# Fitting an antibody Fv to a DUF4351 helical surface

The antibody covers a largely helical face of a DUF4351 domain-containing protein from Cyanophyceae. Leucines run through the middle of this surface, with basic side chains on one flank and acidic ones on the other. All structures and binding effects here are computed predictions, not measurements.

Target sequence: MSRKDIEVTRRLNSEKEPQAIRDAKEIEARSLILKLLNRRLGNIPDVLLSQIQALSLEQLEAVGEALLDFSTLADLERWLQGQVRG

Starting Fv: VH: QVQLVQSGAEVKKPGSSVKVSCKASGGNSNIRAASWVRQAPGQGLEWMGGINLIKGTTNYAQKFQGRVTITADESTSTAYMELSSLRSEDTAVYYCARGETNTTLLFAIWGQGTMVTVSS VL: DIQMTQSPSTLSASVGDRVTITCRASRDIFYFLAWYQQKPGKAPKLLIYLAVFLASGVPSRFSGSGSGTEFTLTISSLQPDDFATYYCQQSDSNFPLTFGGGTKVEIK

Computed backbone of the complex, before any changes:
């Protein structure tokens, strides 16, 4: 197998993750993020919950890091607004 | 993407001070938070403190309280750590670090380290 | 202060082995734990955050588990690049931040 054949195979495999696997990862990440936000901030208002439900897996991973510094619901709200304005 | 570039190695005498710089560049280089972690030769990692400009807070490990000052300058994207009254046991590599999102609680991005040697 | 205790302090393993490293917190830190890899002469590299999230660019053979006071880093099949020292760090906002003492993974 040539080096070029190996590289093409690796690229194709990385692009073939089934949507069902990605959807499951998002569900698990969202569940954990909500637990972490609740621990940090207490009860999350429904309007902010709706915005969290709309986040992609990549955004859920990003808020996971950002929430470490959240002290108030306003911190979460500002972070969420930054995702939309982008 | 984001890189943290630290000032060069220093050799210091006991009783003196050292000030290490940490400049952010590339990616999201706007520095709003920085933490400092040191590592003595052959030893583990030790958190010294951090600054969070978004919260307006500076936190220090009790061990360094009164000897360490951590500051940041957003206009130059540079953080600083100054350690005074140096002793031989302060010989270590000093790292600046932060999160991808400027958090001081998680270290996704590290500087290359600055060796500070304290000897007579 | 929250004390972080890692075990073992040193571990000898061969390429292909499943490696498990444990970190215990002196009080409940929920999921607020990170794992780092460090090679000699280099800065640490983030592997895992919030106990279970894999950091960007980290191979999928690394995984984290646990919550509360007991946490595990697992390497499912050890590779030559994985011989390094591993540190846990509590990332709860209750300062000071603390690291475990490290676990050196050496070639058998």
């Amino acid at each position: 197998m040539s080096r070029k054949d190996i590289e093409v195979t690796r690229r194709l495999n990385s692009e073939k993750e089934p949507q069902a696997i990605r959807d499951a990862k998002e569900i698990e990440a969202r569940s954990l993020i909500l637990k972490l936000l609740n621990r940090r901030l207490g009860n999350i208002p429904d309007v902010l919950l709706s915005q969290i439900q709309a986040l992609s897996l990549e955004q859920l991973e990003a808020v996971g890091e950002a929430l470490l510094d959240f002290s108030t619901l306003a911190d979460l709200e500002r972070w969420l607004q930054g995702q939309v304005r982008g | 993407q984001v890189q943290l570039v630290q000032s060069g190695a220093e050799v210091k005498k006991p009783g003196s001070s050292v000030k290490v710089s940490c400049k952010a560049s590339g990616g999201n280089s706007n520095i709003r938070a920085a933490s400092w972690v040191r590592q003595a030769p052959g030893q583990g990692l030790e958190w010294m403190g951090g600054i969070n400009l978004i919260k307006g807070t500076t936190n220090y490990a009790q061990k360094f309280q009164g000897r360490v000052t951590i500051t940041a300058d957003e206009s130059t994207s540079t953080a600083y750590m100054e350690l005074s009254s140096l002793r031989s046991e302060d010989t270590a590599v000093y790292y600046c670090a932060r999160g991808e999102t400027n958090t001081t609680l998680l270290f996704a991005i590290w500087g290359q380290g600055t060796m500070v040697t304290v000897s007579s | 202060d929250i004390q972080m205790t890692q075990s073992p302090s040193t571990l000898s393993a061969s390429v292909g082995d499943r490696v498990t490293i444990t970190c215990r917190a002196s009080r409940d830190i929920f999921y607020f734990l990170a794992w780092y890899q460090q090679k000699p002469g280099k800065a640490p590299k983030l592997l895992i955050y919030l106990a279970v999230f894999l950091a960007s660019g980290v191979p999928s053979r690394f995984s984290g588990s646990g919550s509360g006071t007991e946490f595990t880093l697992t390497i499912s099949s050890l590779q030559p690049d994985d011989f390094a020292t591993y540190y846990c760090q509590q990332s709860d906002s209750n300062f000071p931040l603390t690291f475990g003492g490290g676990t050196k993974v050496e070639i058998k």

Binder residues are marked HC (heavy chain) or LC (light chain) and numbered sequentially along each chain; unmarked residues belong to the target. Initially, LC aromatics cover Leu32 and Leu36, LC CDR3 meets Arg40, and HC CDR3 lies over Glu65, Leu68 and Asp69. Each trial modifies the working design, the best so far, and only improvements are carried forward.

## Trial 1: HC leucine 105 to tryptophan, LC leucine 50 to methionine

Relative to the starting design, this pair seems to disfavor the modelled complex. HC Trp105 packs on Leu68 as the leucine did, while LC Met50 adds Leu67 and Leu68 to its contacts with Leu36 and Gly64. However, HC Thr101 loses its backbone hydrogen bond to Glu65, perhaps because the added bulk displaces the loop.

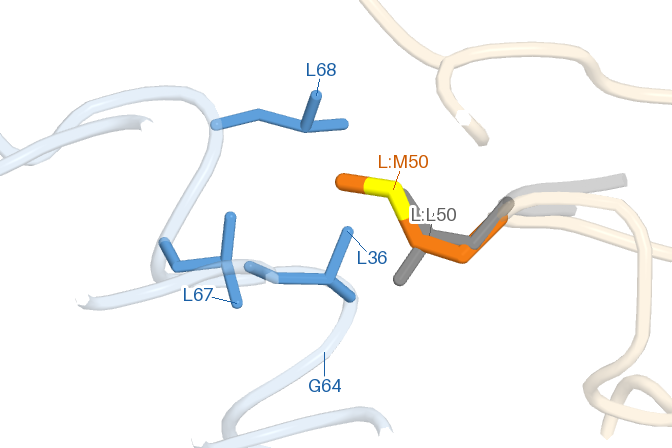
LC leucine 50 to methionine beside Leu36, Gly64, Leu67 and Leu68, with the old side chain gray, the new one orange and target residues blue. Here and below, any dashes link polar atoms that lie close in one sampled model; the discussion ignores those that don't recur across predictions.

## Trial 2: LC serine 93 to lysine

The predicted interface after this change is plausibly more stable, and the lysine is kept. The serine hydrogen-bonded to Arg40; LC Lys93 packs along that arginine and reaches on to hydrogen-bond with Ser71 and the Phe70 backbone. HC Lys55 also gains a salt bridge to Asp75. Together these apparently outweigh having two positive charges close together.

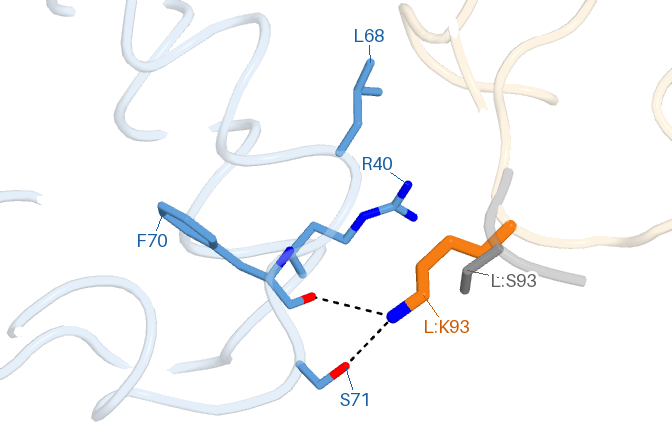
LC serine 93 to lysine with Arg40, Phe70 and Ser71.

## Trial 3: LC phenylalanine 32 to methionine, LC leucine 50 to phenylalanine

With these changes, predicted affinity falls far below the working design's. LC Met32 retains Leu36 but gives up Arg40 and Leu68. LC Phe50 gains Leu67 and Leu68, while neighboring LC Tyr49 loses Glu61 and Gly64. A ring may crowd the helix at Gly64, though neither change is tested alone.

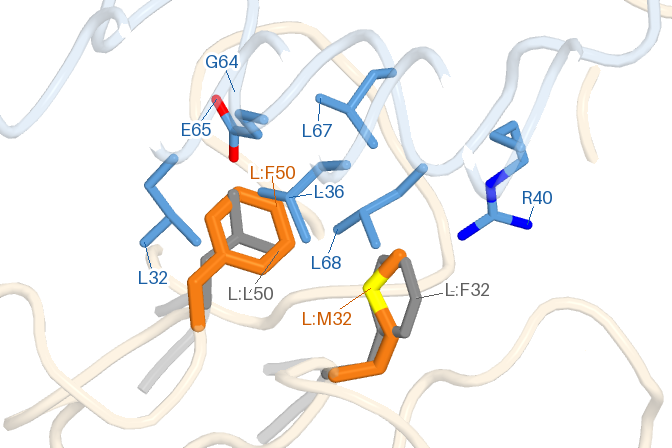
LC phenylalanine 32 to methionine and leucine 50 to phenylalanine amid Leu36, Arg40, Gly64 and Leu68.

## Trial 4: HC isoleucine 54 to threonine

This change seems to leave predicted complex formation unaffected. Neither side chain at this CDR2 position makes steady contact with the target, which probably explains why polarity matters little here. The isoleucine stays.

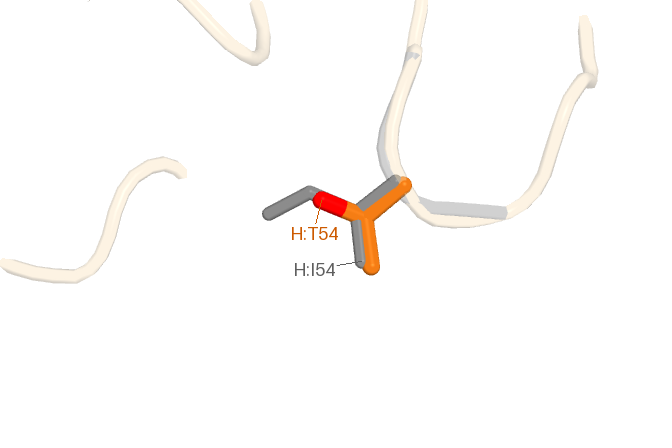
HC isoleucine 54 to threonine, with the old binder superposed on the new pose and no target residue near enough to draw.

## Trial 5: HC leucine 106 to proline, LC tyrosine 31 to valine

The modelled interface after these changes is plausibly less stable. HC Pro106 keeps Leu68 but loses Glu65, and LC Val31 leaves Leu32, only grazing Leu36. The pose shifts: HC Asn52 replaces HC Thr103 in bonding to Asp69, and HC Glu100 loses its backbone bond to Glu65 while sitting near that like charge. Either smaller residue could be responsible.

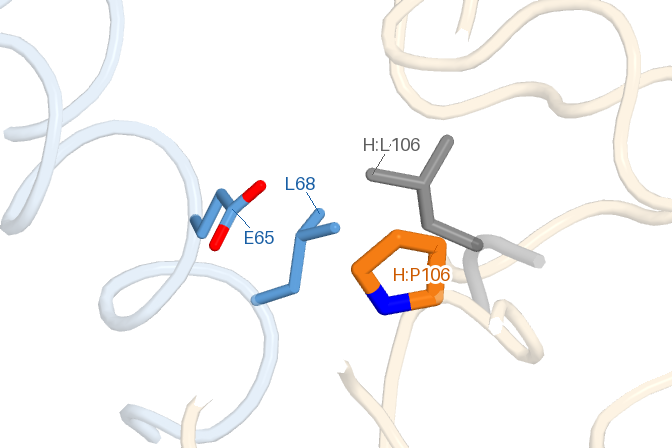
HC leucine 106 to proline beside Glu65 and Leu68.

## Trial 6: HC glycine 99 to proline, HC glutamate 100 to glutamine

Predicted affinity drops sharply with this pair. HC Gly99 brushed Glu65, and HC Glu100 packed on it and bonded to it through the backbone; neither replacement holds any steady contact. Glutamine could in principle make the same backbone bond, so I suspect proline reshapes the loop.

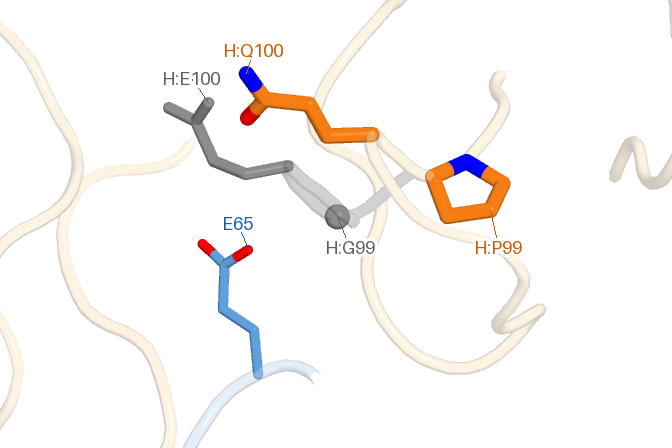
HC glycine 99 to proline and glutamate 100 to glutamine near Glu65.

## Trial 7: HC asparagine 52 to tryptophan

Relative to the working design, the tryptophan seems to disfavor the modelled complex. The asparagine only brushed Asp69, whereas HC Trp52 packs against it. Covering a carboxylate with a large ring may shed its water without offering enough in return.

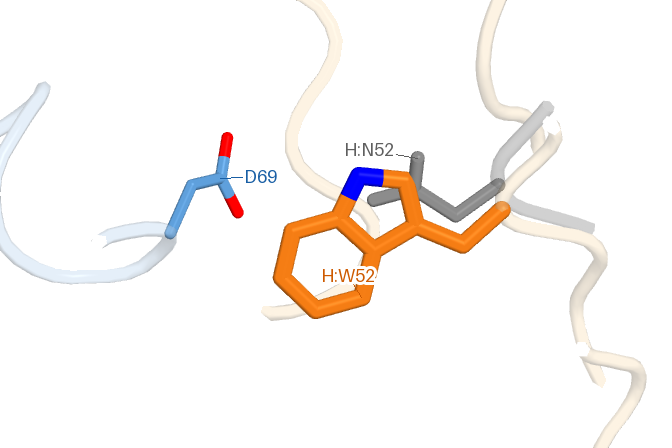
HC asparagine 52 to tryptophan beside Asp69.

## Trial 8: HC threonine 103 to aspartate, LC phenylalanine 53 to tyrosine

The predicted interface after these changes is plausibly far less stable. HC Thr103 hydrogen-bonded to Asp69, and LC Phe53 packed on Ala29, Leu32, Ile33 and Glu61. The variant finds no reliable pose, so its contacts cannot be read. Repulsion between the two aspartates is a reasonable guess, though the tyrosine may contribute.

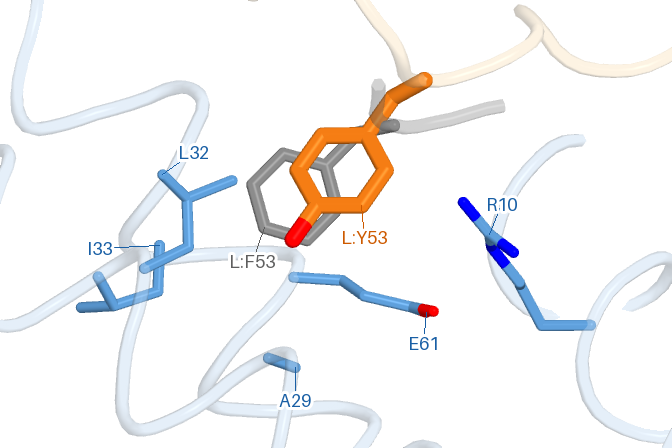
LC phenylalanine 53 to tyrosine near Ala29, Leu32, Ile33 and Glu61.

## Trial 9: LC tyrosine 49 to aspartate

With aspartate at this framework position, predicted affinity decreases. The tyrosine hydrogen-bonded to the Glu61 backbone and packed on Gly64 and Glu65; LC Asp49 scarcely reaches the latter two, and HC Glu100 stops packing on Glu65. A carboxylate is probably unwelcome beside these glutamates.

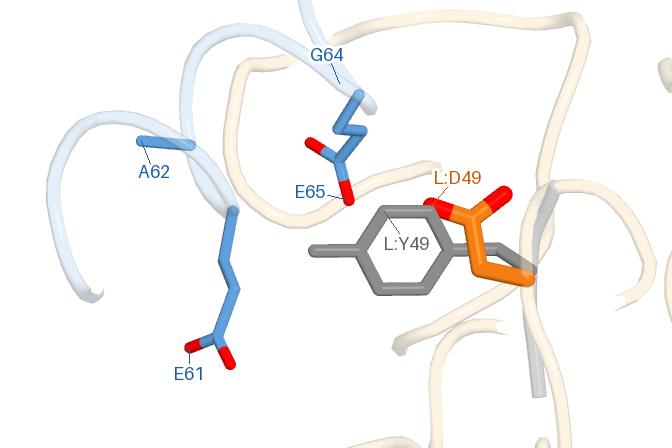
LC tyrosine 49 to aspartate facing Glu61, Gly64 and Glu65.

## Trial 10: LC tyrosine 49 to histidine

Histidine seems to leave predicted complex formation unaffected, so the tyrosine stays. LC His49 also gives up the hydrogen bond and packing, merely grazing Glu61. Those contacts therefore look dispensable, which points to charge as the aspartate's problem.

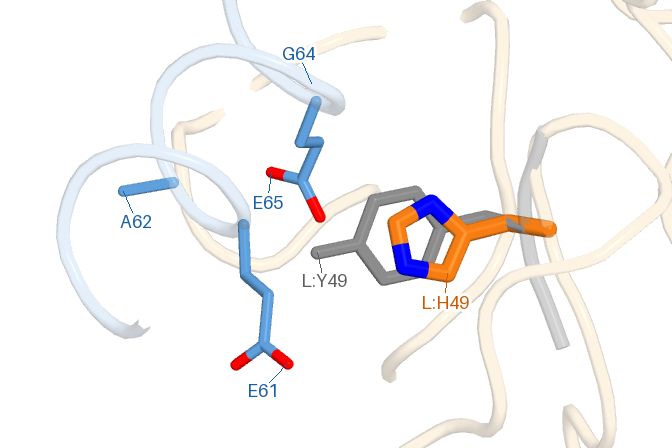
LC tyrosine 49 to histidine facing Glu61, Gly64 and Glu65.

## Trial 11: HC leucine 105 to threonine, LC phenylalanine 53 to tryptophan

The modelled interface after these changes is plausibly more stable, and both are kept. HC Thr105 preserves the packing on Leu68 and adds hydrogen bonds to the Leu68 backbone and Asp69. HC Asn52 now bonds to Asp69, while HC Thr103 switches to Glu65. LC Trp53 spreads a larger ring over the same Ala29, Leu32, Ile33 and Glu61. Either change could supply the gain.

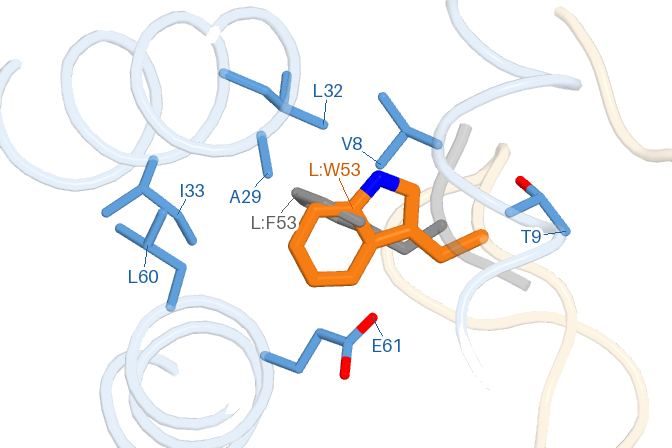
LC phenylalanine 53 to tryptophan against Ala29, Leu32, Ile33 and Glu61.

## Trial 12: HC glutamate 100 to serine, LC phenylalanine 30 to glutamine

This pair lowers predicted affinity greatly. HC Ser100 keeps the backbone bond to Glu65 and adds another, although HC Thr103 loses its own. LC Gln30 retains Arg39 but abandons Lys35 and Leu36, and LC Asp28 loses its salt bridge and backbone bond to Arg39. Weakened cover by LC CDR1 seems the likelier cause.

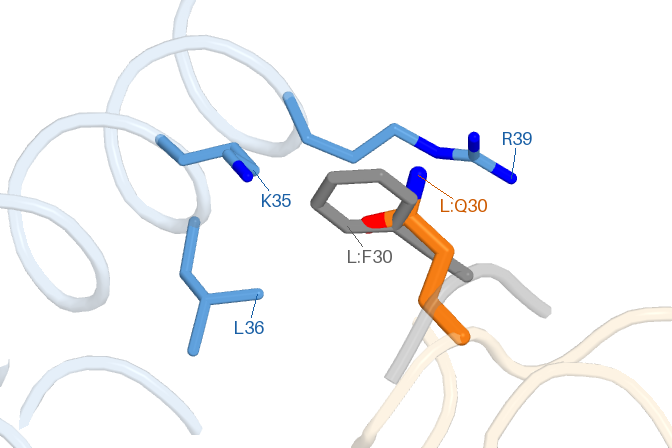
LC phenylalanine 30 to glutamine beside Lys35, Leu36 and Arg39.

## Trial 13: HC leucine 106 to tyrosine, LC isoleucine 29 to arginine

Relative to the working design, these changes seem to strongly disfavor the modelled complex. HC Tyr106 packs on Glu65 and Leu68 as before, while LC Arg29 loses the isoleucine's slight touch on Arg39. LC Asp92 gains a salt bridge to Arg40, but hydrogen bonds from LC Asp28 to Arg39 and HC Thr103 to Glu65 disappear. The contacts hardly explain so large a drop.

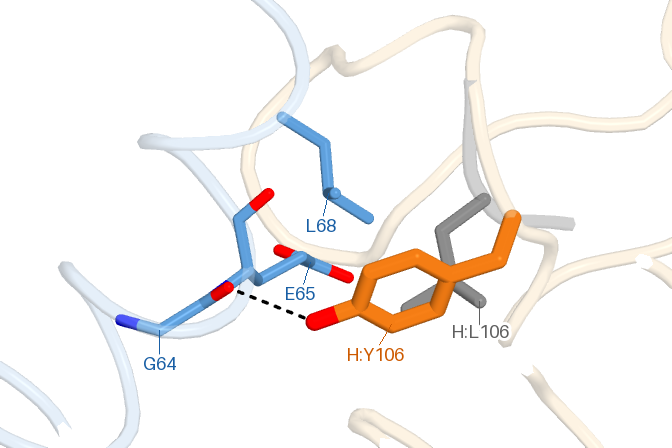
HC leucine 106 to tyrosine beside Gly64, Glu65 and Leu68.

## Trial 14: HC asparagine 102 to glycine

The predicted interface after this change is plausibly as stable as before, and the asparagine stays. Both residues only skim Glu65 and Asp69, so the side chain probably contributes little. Some packing on Ala66, Leu68 and Asp75 disappears elsewhere without evident cost.

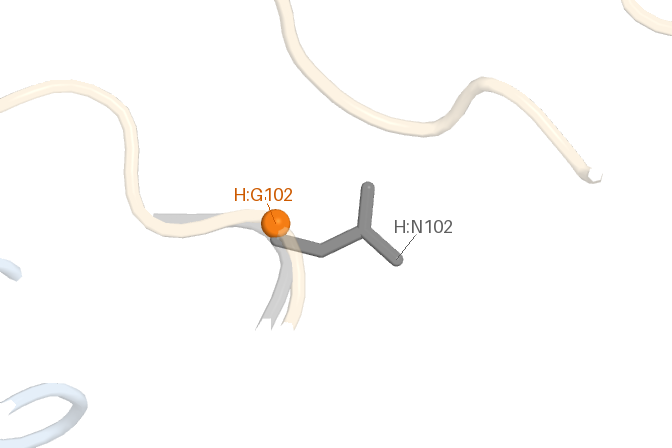
HC asparagine 102 to glycine, with no target residue near enough to draw.

## Trial 15: HC threonine 104 to leucine, LC tryptophan 53 to phenylalanine

Predicted affinity is much lower with this pair. HC Leu104 keeps the backbone bond to Asp69 but loses the hydroxyl's, and HC Asn52 also releases Asp69. LC Phe53 holds only Leu32, giving up Ala29, Ile33 and Glu61. Phenylalanine covered those residues earlier, so the combination may seat the binder differently.

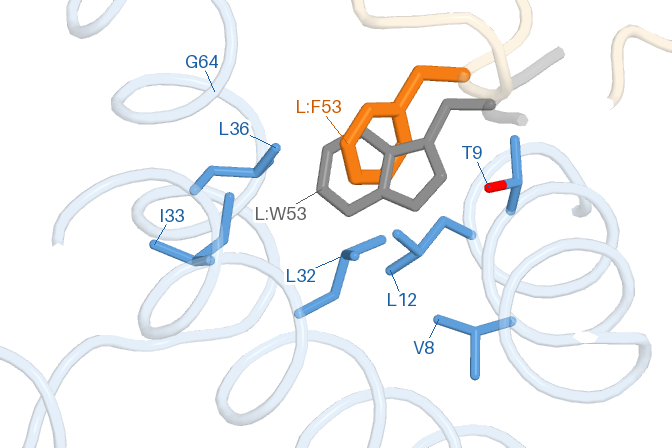
LC tryptophan 53 to phenylalanine near Leu32, Ile33 and Leu36.

## Trial 16: LC tyrosine 49 to glutamate

Glutamate seems to disfavor the modelled complex. The tyrosine by now only brushes Glu61, Gly64 and Glu65, whereas LC Glu49 forms a salt bridge with Arg11. As with aspartate, the acidic surroundings probably penalize the charge, even with a partner available.

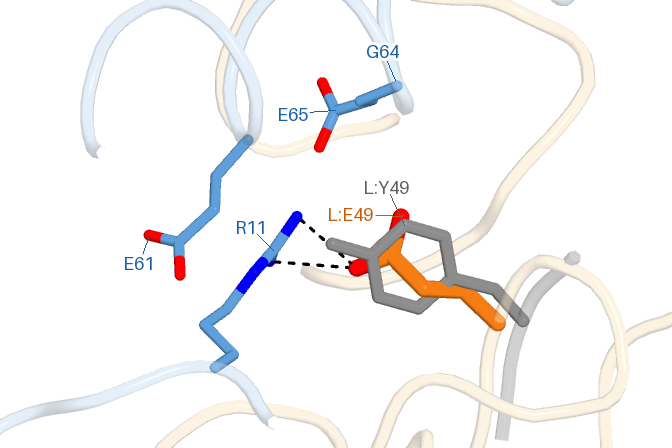
LC tyrosine 49 to glutamate with Arg11, Glu61 and Glu65.

## Trial 17: HC threonine 104 to valine, HC threonine 105 to alanine

The predicted interface after these changes is plausibly more stable, and both are kept. The hydroxyl bonds to Asp69 and the Leu68 backbone vanish, yet both residues retain backbone bonds to Asp69, and HC Ala105 still packs on Leu68. The hydroxyls may not have repaid the cost of burying them; the contacts alone do not explain the gain.

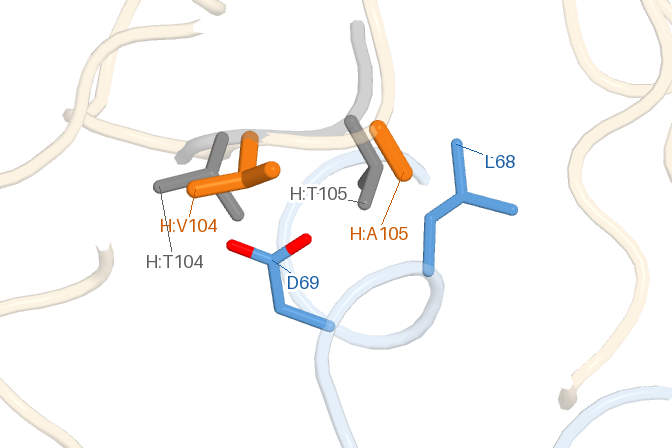
HC threonine 104 to valine and threonine 105 to alanine beside Leu68 and Asp69.

## Trial 18: LC phenylalanine 32 to threonine, LC tyrosine 49 to phenylalanine

Predicted affinity roughly matches the working design's, so neither change is kept. LC Thr32 holds Leu68 but loses Leu36, Arg39 and Arg40, and LC Tyr31 slips off Leu36. LC Phe49 trades the Glu61 backbone bond for packing on Glu65. A new salt bridge from LC Asp92 to Arg39 may compensate.

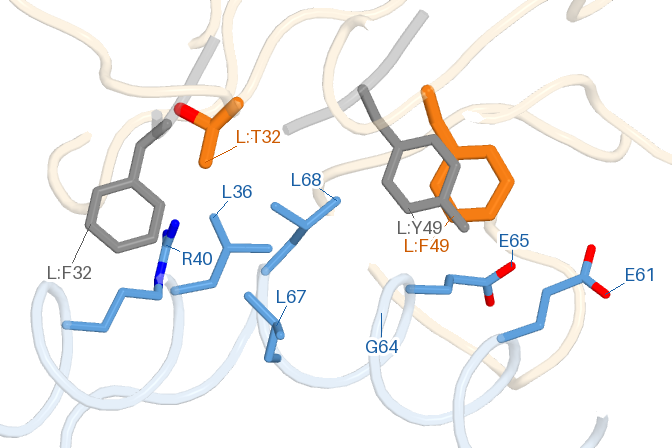
LC phenylalanine 32 to threonine and tyrosine 49 to phenylalanine amid Leu36, Arg40, Glu61, Glu65 and Leu68.

## What this target wants from a binder

The best design comes from trial 17 and carries HC Val104, HC Ala105, LC Trp53 and LC Lys93. It is predicted to bind far better than the start, with a confidently modelled interface.

Final Fv: VH: QVQLVQSGAEVKKPGSSVKVSCKASGGNSNIRAASWVRQAPGQGLEWMGGINLIKGTTNYAQKFQGRVTITADESTSTAYMELSSLRSEDTAVYYCARGETNTVALFAIWGQGTMVTVSS VL: DIQMTQSPSTLSASVGDRVTITCRASRDIFYFLAWYQQKPGKAPKLLIYLAVWLASGVPSRFSGSGSGTEFTLTISSLQPDDFATYYCQQSDKNFPLTFGGGTKVEIK

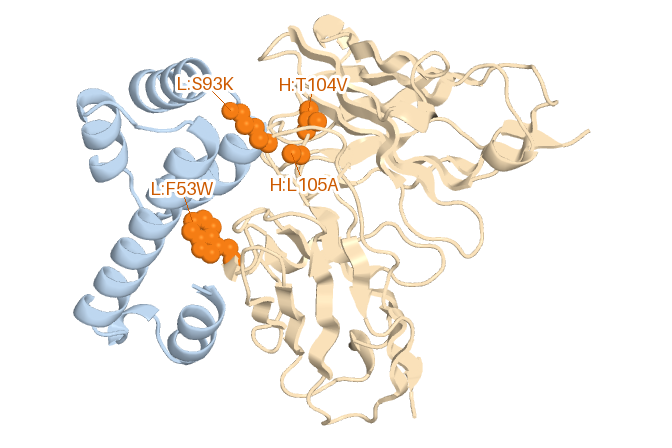
The final complex, with the target pale blue, the binder pale orange and side chains that differ from the start as orange spheres.

The predictions favor aromatic cover of the helix bearing Leu32, Ile33 and Leu36, supplied by LC Phe30, Tyr31 and Trp53, although these positions were only varied in pairs. LC Phe32 appears more negotiable. On the basic flank, LC Asp28 pairs with Arg39, and a long hydrogen-bond donor at LC 93 reaches past Arg40 to Ser71.

On the acidic flank, they favor HC CDR3 presenting its backbone to Glu65 and Asp69, supported by HC Thr103, Asn52 and Lys55. Compact nonpolar residues suit HC 104 and 105, and leucines at HC 106 and LC 50 cover Leu68. HC 54 and 102 appear tolerant.

They argue against acids at LC 49 and tryptophan at HC 52. Less certainly, since these came in pairs, they discourage prolines in HC CDR3, aspartate at HC 103, arginine at LC 29 and replacing the leucine at LC 50 with methionine or phenylalanine.